# Fitting a helical minibinder to a Nocardia anti-sigma factor

Oily side chains gain from being covered, while charged ones pay for losing their water. A binder for this site on a Nocardia anti-sigma factor has to cope with both, because the target's helices display a hydrophobic patch right beside a run of acidic residues. The binder is a 72-residue minibinder that meets this surface with two helices.

The target sequence, which may be one domain of the full protein: MVQVMAGGEGREPVEKADDGSSSARRDTEPGVAVGIRVPAELDQLLMLRSLAETVALIADFTLDAVTDIRVVLDEVATALMLAVAPDAVIDCDFRYDDEAMTVTVRSVSRTEDAFRGNDFGWQLALTLADFLEASTAPFDSALGGYPVLVSFRRVRSHVDGS

The starting binder: MTPAEKAIQNAKDRIESQQEDFSYFETRHLAKAAQNPEKAEEILAVIDFLKRAFEQSQRDLADEIADIEAAM

The two are predicted to dock like this:
Amino acid sequence: MVQVMAGGEGREPVEKADDGSSSARRDTEPGVAVGIRVPAELDQLLMLRSLAETVALIADFTLDAVTDIRVVLDEVATALMLAVAPDAVIDCDFRYDDEAMTVTVRSVSRTEDAFRGNDFGWQLALTLADFLEASTAPFDSALGGYPVLVSFRRVRSHVDGS
Amino acid sequence: MTPAEKAIQNAKDRIESQQEDFSYFETRHLAKAAQNPEKAEEILAVIDFLKRAFEQSQRDLADEIADIEAAM
């Protein structure tokens, strides 16, 4: 079984090792934010895909970057939807500025390891994103599962002179 | 559509989506390897790894469809 790093060094999946800052995303950061909440069911993927593409196009990302964002989100959301606790929702935020798009996906999983593994979709997401990190909080009896947060980032351009 | 028929359609849709996504990835990364000889072995190794994961996922989805159909 082989693991692919997501835009960084170290352990799988890539974690934010320097949590000395208060959070992964600060509300005081400049940028534009759009969010959506849908039931965590596979037939809701179209809504997430469509919004991701629309936001990235409005933000003037390249067609390659729009595709990367859509594919990563699709794979992350699919993994979550297959792992969710009963009646869970997917809460997805898109934030962009002049450097990158950062996407944050939250839900409640039945298991601690919603994203662990060797499946194609997760490995593809690790390869296409510039940064991808997943975290799972301890079991929450009020929610009936494990709160999960996935964050990934795609910069506007990788190619010099693109 | 019955629940079984919906599950089959969902699996078929995932098969097709994975094929499109792998093709997109492979085409772009083969081009990168051709343009960057110093990184070509590294890039090709990633392509090979993802291709094996893709093929396994395709088999798993096809098996899921066959299992559902056999139980119908």
């Amino acid at each position: 079984m082989v693991q692919v790093m997501a835009g960084g060094e170290g352990r799988e999946p890539v974690e934010k090792a320097d949590d000395g800052s208060s959070s992964a995303r600060r509300d005081t950061e400049p940028g534009v934010a759009v969010g959506i909440r849908v039931p965590a069911e596979l037939d809701q993927l179209l809504m997430l895909r469509s919004l991701a593409e629309t936001v990235a196009l409005i933000a003037d990302f390249t067609l390659d970057a729009v595709t990367d964002i859509r594919v990563v989100l699709d794979e992350v959301a699919t993994a979550l939807m297959l792992a969710v606790a009963p009646d869970a929702v997917i809460d997805c935020d898109f934030r962009y500025d002049d450097e990158a798009m950062t996407v944050t996906v939250r839900s409640v999983s039945r298991t601690e390891d919603a994203f662990r593994g060797n499946d194609f979709g997760w490995q593809l997401a690790l390869t296409l994103a510039d940064f991808l990190e997943a975290s799972t909080a301890p079991f929450d009896s009020a929610l009936g599962g494990y709160p999960v947060l996935v964050s990934f980032r795609r910069v506007r351009s990788h190619v010099d002179g693109s | 559509m019955t629940p079984a028929e919906k599950a089959i359609q969902n699996a078929k849709d995932r098969i097709e989506s994975q094929q499109e996504d792998f093709s997109y990835f492979e085409t772009r990364h083969l081009a990168k390897a051709a343009q960057n000889p110093e990184k070509a072995e590294e890039i090709l190794a990633v392509i090979d790894f993802l291709k094996r994961a893709f093929e396994q996922s395709q088999r798993d989805l096809a098996d899921e469809i066959a299992d559902i159909e056999a139980a119908m």

All structures and mutation effects here come from computational prediction, with nothing measured. Each step mutates the template, meaning the best design so far, and is compared with it.

At the start, the binder's first helix lays D21, Y24 and R28 along the target's charged stretch from D64 to E75. Binder residues Q18, F22, A53 and F54 gather around the target's F120, while F25, F49 and L50 cover the neighboring target residues Q123, L124 and T127.

## The patch around the target's F120

Step 1 is R14->W + F22->I, and the predicted effect is strongly negative. The binder's R14 only grazes the target's T78 and L82, while F22 rests against F120. After the mutations the binder sits in a different pose, with W14 brushing the target's E53, L57 and L63 and I22 finding no consistent partner. Losing the ring at 22 may loosen the original fit, or the tryptophan may favor another one.

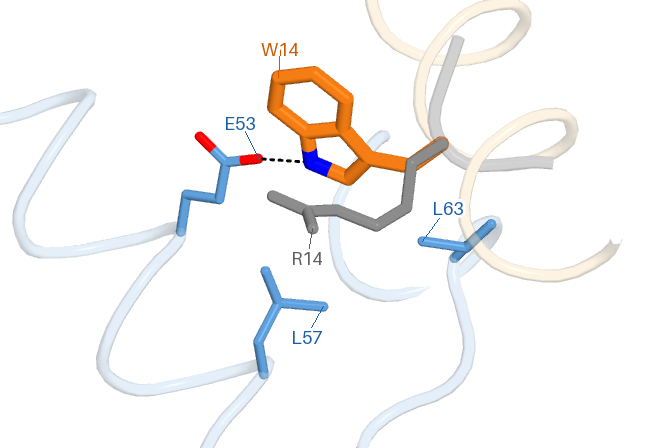
R14->W with the old binder laid onto the new pose, showing the old side chain in gray, the new one in orange and target residues E53, L57 and L63 in blue. Each close-up shows one of several predicted models, with close polar atoms joined by dashes; only those that persist from model to model count as bonds in the text.

Step 2, F25->M + F49->W + F54->E, has a negative predicted effect. M25 keeps the target's L124 and T127 and adds L128, and W49 reaches D119 as well as Q123. E54 still lies against the target's F120, but offers it a carboxylate in place of an aromatic ring. That mismatch is a plausible cost, as is the loss of the salt bridge from binder D21 to target R70. The template stays.

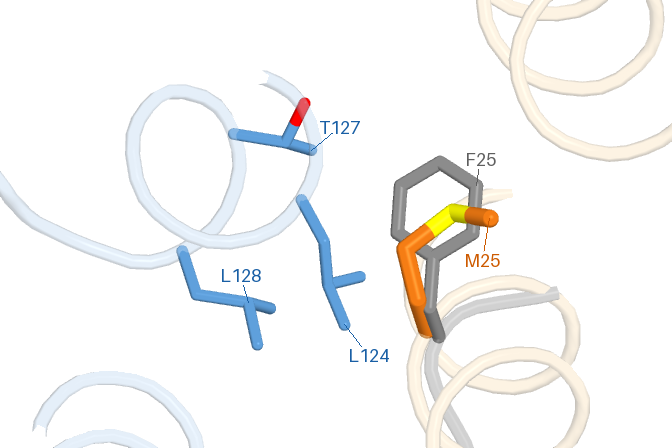
F25->M beside target residues L124, T127 and L128.

Step 3 makes F49->G alone, with an essentially neutral predicted effect. The phenylalanine leans on the target's Q123, which glycine hardly reaches, and the binder's L50 picks up F120. The ring at 49 appears dispensable, although removing it gains nothing and the template keeps it.

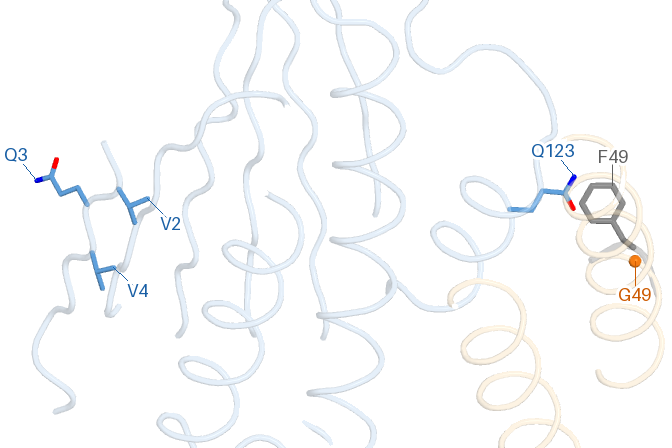
F49->G with target residues V2, Q3, V4 and Q123.

For step 4, F49->Y + L50->G, the predicted effect is large and negative. Tyrosine preserves the contact with the target's Q123. The binder's L50, however, covers Q123, L124 and T127, and G50 manages only a faint touch on F120. Binder F25 also loses T127. The missing leucine is the likelier cause, since glycine leaves hydrophobic surface uncovered and tends to destabilize a helix.

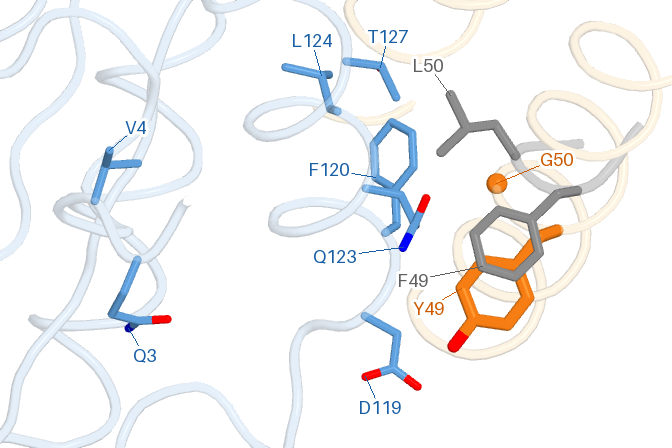
L50->G and F49->Y among target residues Q3, V4, D119, F120, Q123, L124 and T127.

Step 5 combines R14->Q + V46->Q + A53->D, and the predicted effect comes out negative. Q14 skims the target's T78 and L82 just as arginine does, and Q46 loses valine's marginal contact with T127. A53 sits against the target's F120, whereas D53 makes only glancing contact with F120 and Q123. Binder F49 also lets go of Q123. An acid may be unwelcome beside the target's F120 ring and its acidic neighbor D119. The starting design remains the template.

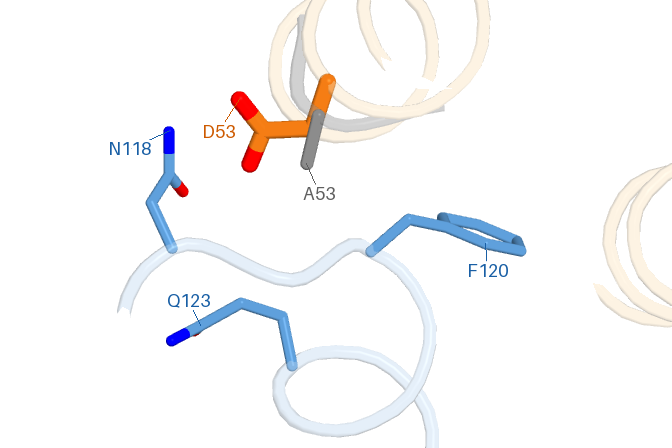
A53->D near target residues N118, F120 and Q123.

## Where the acidic helix meets the hydrophobic patch

Step 6 is the single mutation Y24->W, whose predicted effect is positive. Tyrosine hydrogen-bonds to the target's D68 and the backbone of D64 while resting on T67 and L128. Tryptophan gives up those bonds, keeps T67 and L128, and adds V71. Its broader ring probably covers the nonpolar surface well enough to outweigh the lost polar contacts.

The neighbors adjust too. Binder F25 gains the target's L128, and R14 forms a salt bridge with E75. Binder D21 moves toward L124 and away from R70, V71 and D74, shedding both a salt bridge and a repulsion. W24 joins the template.

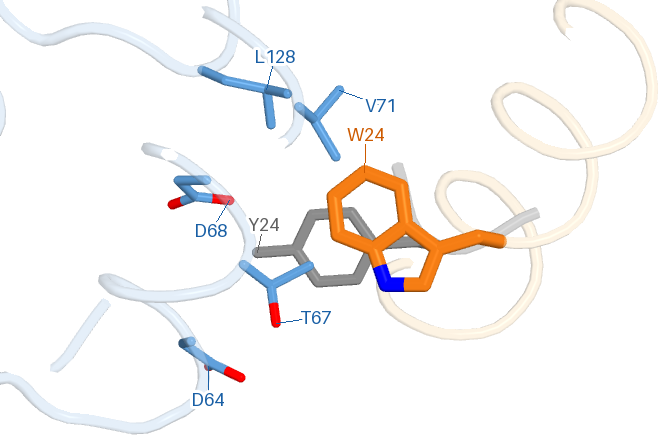
Y24->W with target residues D64, T67, D68, V71 and L128.

In step 7, D21->Y + A53->K has a positive predicted effect. The binder's D21 touches the target's L124 but holds a negative charge near E75. Tyrosine removes that repulsion, lies across V71, D74, E75 and L124, and hydrogen-bonds to D74. On the second helix, alanine reaches only the target's F120, while lysine runs along F120 and Q123 and forms a salt bridge with D119.

Both new residues pair a nonpolar body with a polar tip, which suits a border between oily and acidic surface. The credit cannot be divided between them, and both are carried forward.

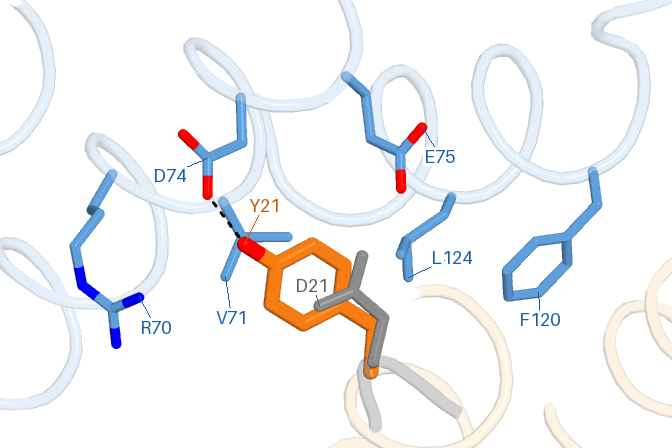
D21->Y among target residues R70, V71, D74, E75, F120 and L124.

Step 8 brings S17->T + H29->S + L50->I, and the predicted effect is positive. Binder position 17 goes from no regular contact to light brushes with the target's R49 and D74, and position 29 has no lasting partner before or after. I50 keeps the target's Q123 and L124 and trades T127 for F120.

The branched side chain may fit better against F120, but it is not tested alone. Binder Y21 also loses L124, and K32 loses a salt bridge to D64, so the contacts explain the gain only in part. All three mutations enter the template.

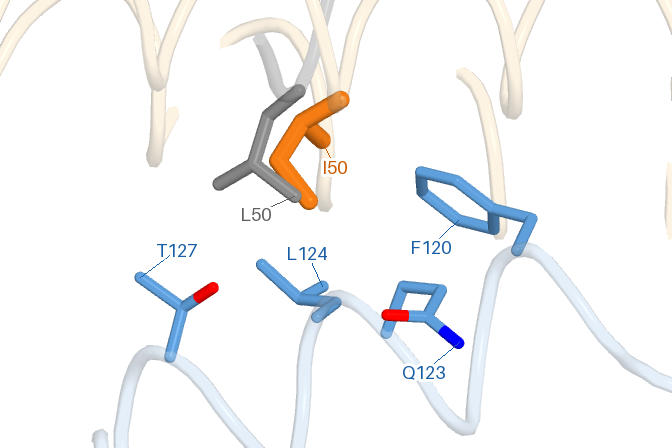
L50->I against target residues F120, Q123, L124 and T127.

## The target's G117 loop and the acidic rim

Step 9, R14->Y + F54->Q, has a strongly negative predicted effect. In the current template, the binder's R14 hydrogen-bonds to the backbone of the target's G117, and F54 lies against F120. The variant cannot be placed on the target reliably, so its contacts are unknown. Losing either the loop bond or the aromatic contact could be responsible.

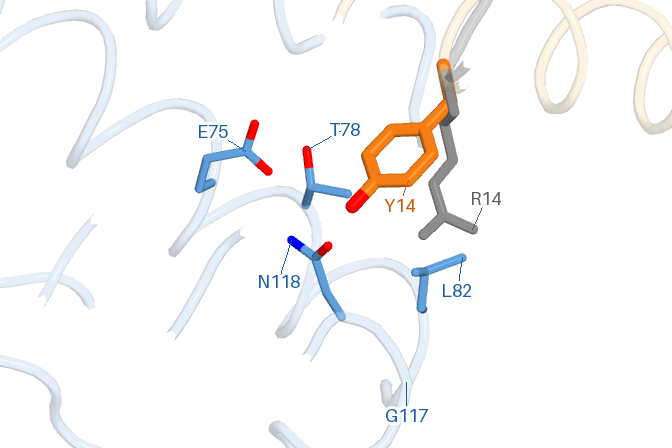
R14->Y with the variant laid onto the earlier design's pose, near target residues E75, T78, L82, G117 and N118.

With R28->M in step 10, the predicted effect is close to nil. Arginine forms salt bridges with the target's D64 and D68, and methionine exchanges them for a light touch on L128. Salt bridges at the edge of an interface often do little more than repay the cost of displacing water, which may be the case here. The template retains R28.

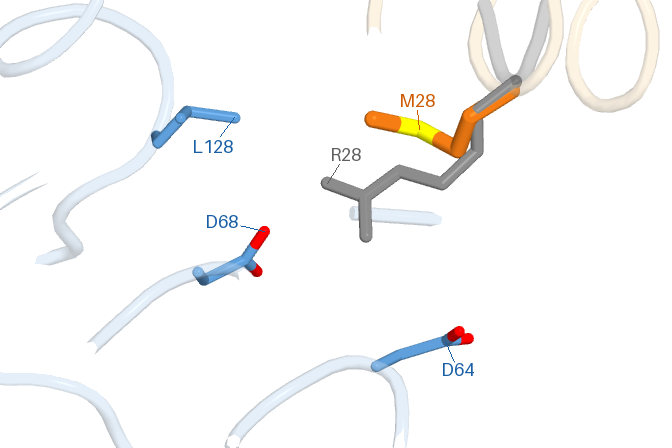
R28->M with target residues D64, D68 and L128.

Step 11 pairs R14->F + S57->L, and the predicted effect is sharply negative. Phenylalanine cannot supply arginine's side-chain hydrogen bond to the target's G117, and leucine adds bulk where the binder's S57 just skims F120. The modelled pose is too uncertain to give new contacts. Every variant so far with an aromatic at binder position 14 has fared badly, which casts suspicion on that swap, though each carries a second mutation.

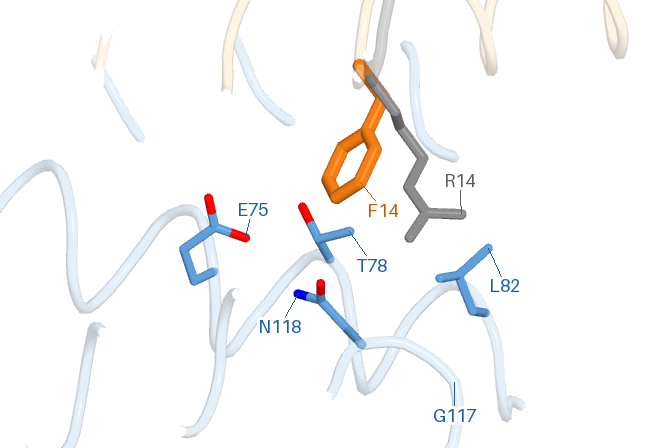
R14->F with the variant laid onto the earlier design's pose, beside target residues E75, T78, L82, G117 and N118.

Step 12 is Q18->R, for a roughly neutral predicted effect. Like glutamine, arginine rests on the target's F120, and it adds salt bridges to E75 and D119. As at binder position 28, charge pairs that look attractive make little difference, perhaps because water competes for them. Q18 stays.

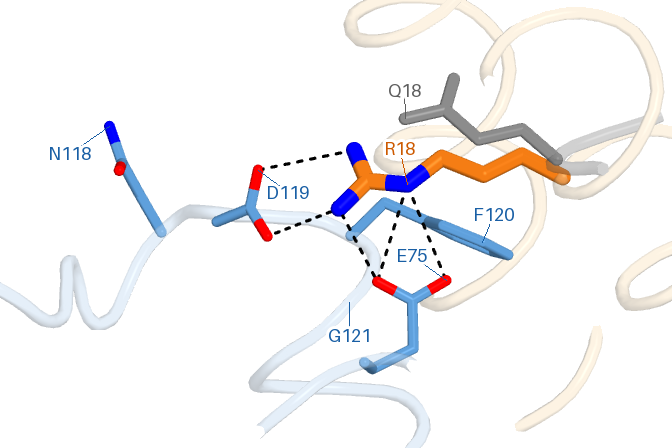
Q18->R among target residues E75, N118, D119, F120 and G121.

## Across the face of both binder helices

Step 13 makes Y21->K + A34->K + K53->S, with a negative predicted effect. The binder's Y21 now hydrogen-bonds to the target's R70 and D74 and covers V71. K21 forms salt bridges with D74 and E75 and reaches F120 and L124, but abandons R70 and V71. Position 34 stays clear of the target either way.

S53 keeps the target's F120 while losing Q123 and the salt bridge to D119, which binder R14 takes up. Binder N10 also loses the target's L42. The new charge pairs seem unable to replace the tyrosine ring and the long side chain at 53, and the template is unchanged.

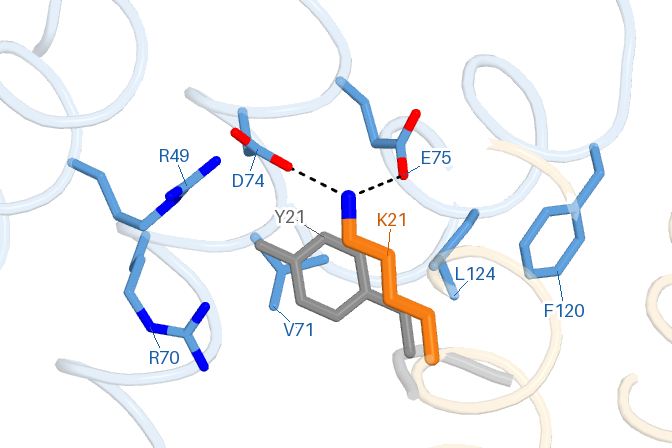
Y21->K with target residues R49, R70, V71, D74, E75, F120 and L124.

The predicted effect of step 14, N10->K, is negligible. Asparagine sits against the target's L42, while lysine only grazes it. This outlying contact appears to contribute little, and N10 remains.

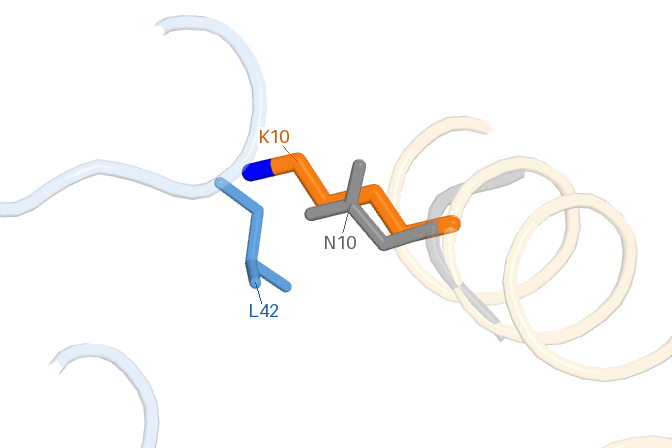
N10->K next to target residue L42.

Step 15 is I50->S, and its predicted effect is negative. Isoleucine fits against the target's F120, Q123 and L124, and serine replaces all of that with a hydrogen bond to Q123. Because the mutation comes alone, the loss belongs to binder position 50. Together with the earlier glycine variant, it suggests that this spot needs hydrophobic bulk. I50 is kept.

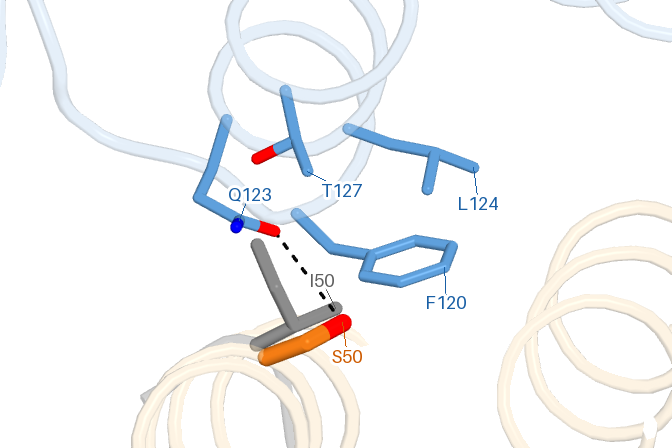
I50->S with target residues F120, Q123, L124 and T127.

Step 16, Y21->N + F25->V + K53->Y, has a large negative predicted effect. N21 keeps hydrogen bonds to the target's R70 and D74, adds one to E75 and still touches V71, but has no ring to lay over D74 and E75. V25 holds L124 and L128 while losing T127. Y53 contacts D119 and F120 without lysine's salt bridge or its reach to Q123.

Gains elsewhere, including a hydrogen bond from binder W24 to target D68, do not compensate. Shrinking two central aromatics probably leaves the interface underfilled, and the lost charge at 53 may add to the cost.

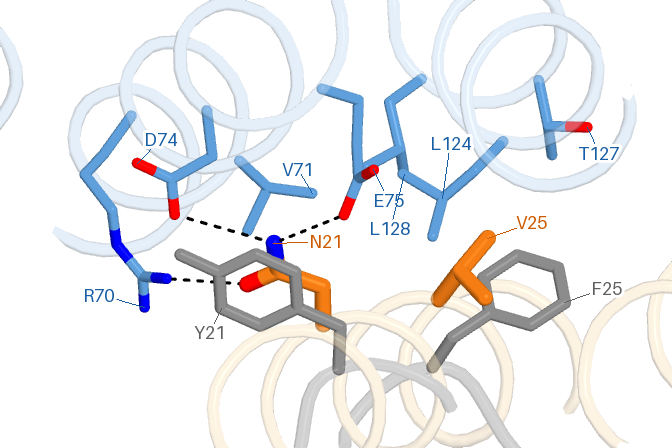
Y21->N and F25->V with target residues R70, V71, D74, E75, L124, T127 and L128.

## The assembled interface

The best design is the template from step 8, carrying S17->T + D21->Y + Y24->W + H29->S + L50->I + A53->K. It is predicted to be far better than the start, and its interface is modelled with confidence.

The final binder: MTPAEKAIQNAKDRIETQQEYFSWFETRSLAKAAQNPEKAEEILAVIDFIKRKFEQSQRDLADEIADIEAAM

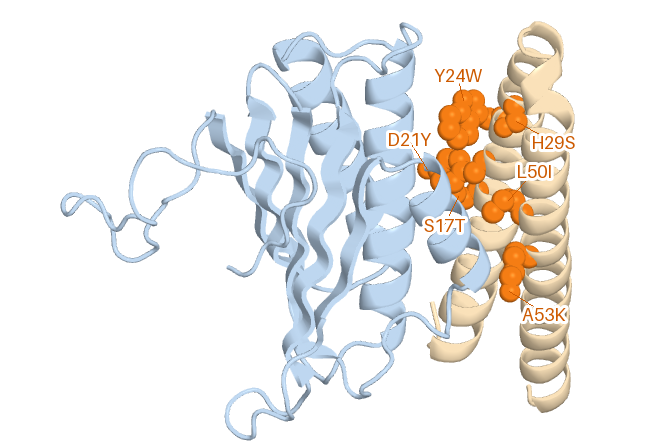
The whole final complex, with the target in pale blue, the binder in pale orange and the side chains that differ from the start as orange spheres.

The predictions favor thorough coverage of the target's V71, F120, L124 and L128. The clearest evidence is for tryptophan at binder position 24 and a hydrophobic side chain such as isoleucine at 50. Combined mutations also point to tyrosine at 21, lysine at 53 reaching the target's D119, phenylalanines at 22, 25 and 54, and arginine at 14 beside the target's G117 loop.

Binder positions 10, 18, 28 and 49 tolerate the substitutions tried singly, and extra salt bridges alone bring no predicted gain. The predictions argue against small residues at 50 and, less directly, against aromatics at 14, acids at 21 and 53, polar replacements for F54, and shrinking the rings at the center of the first helix.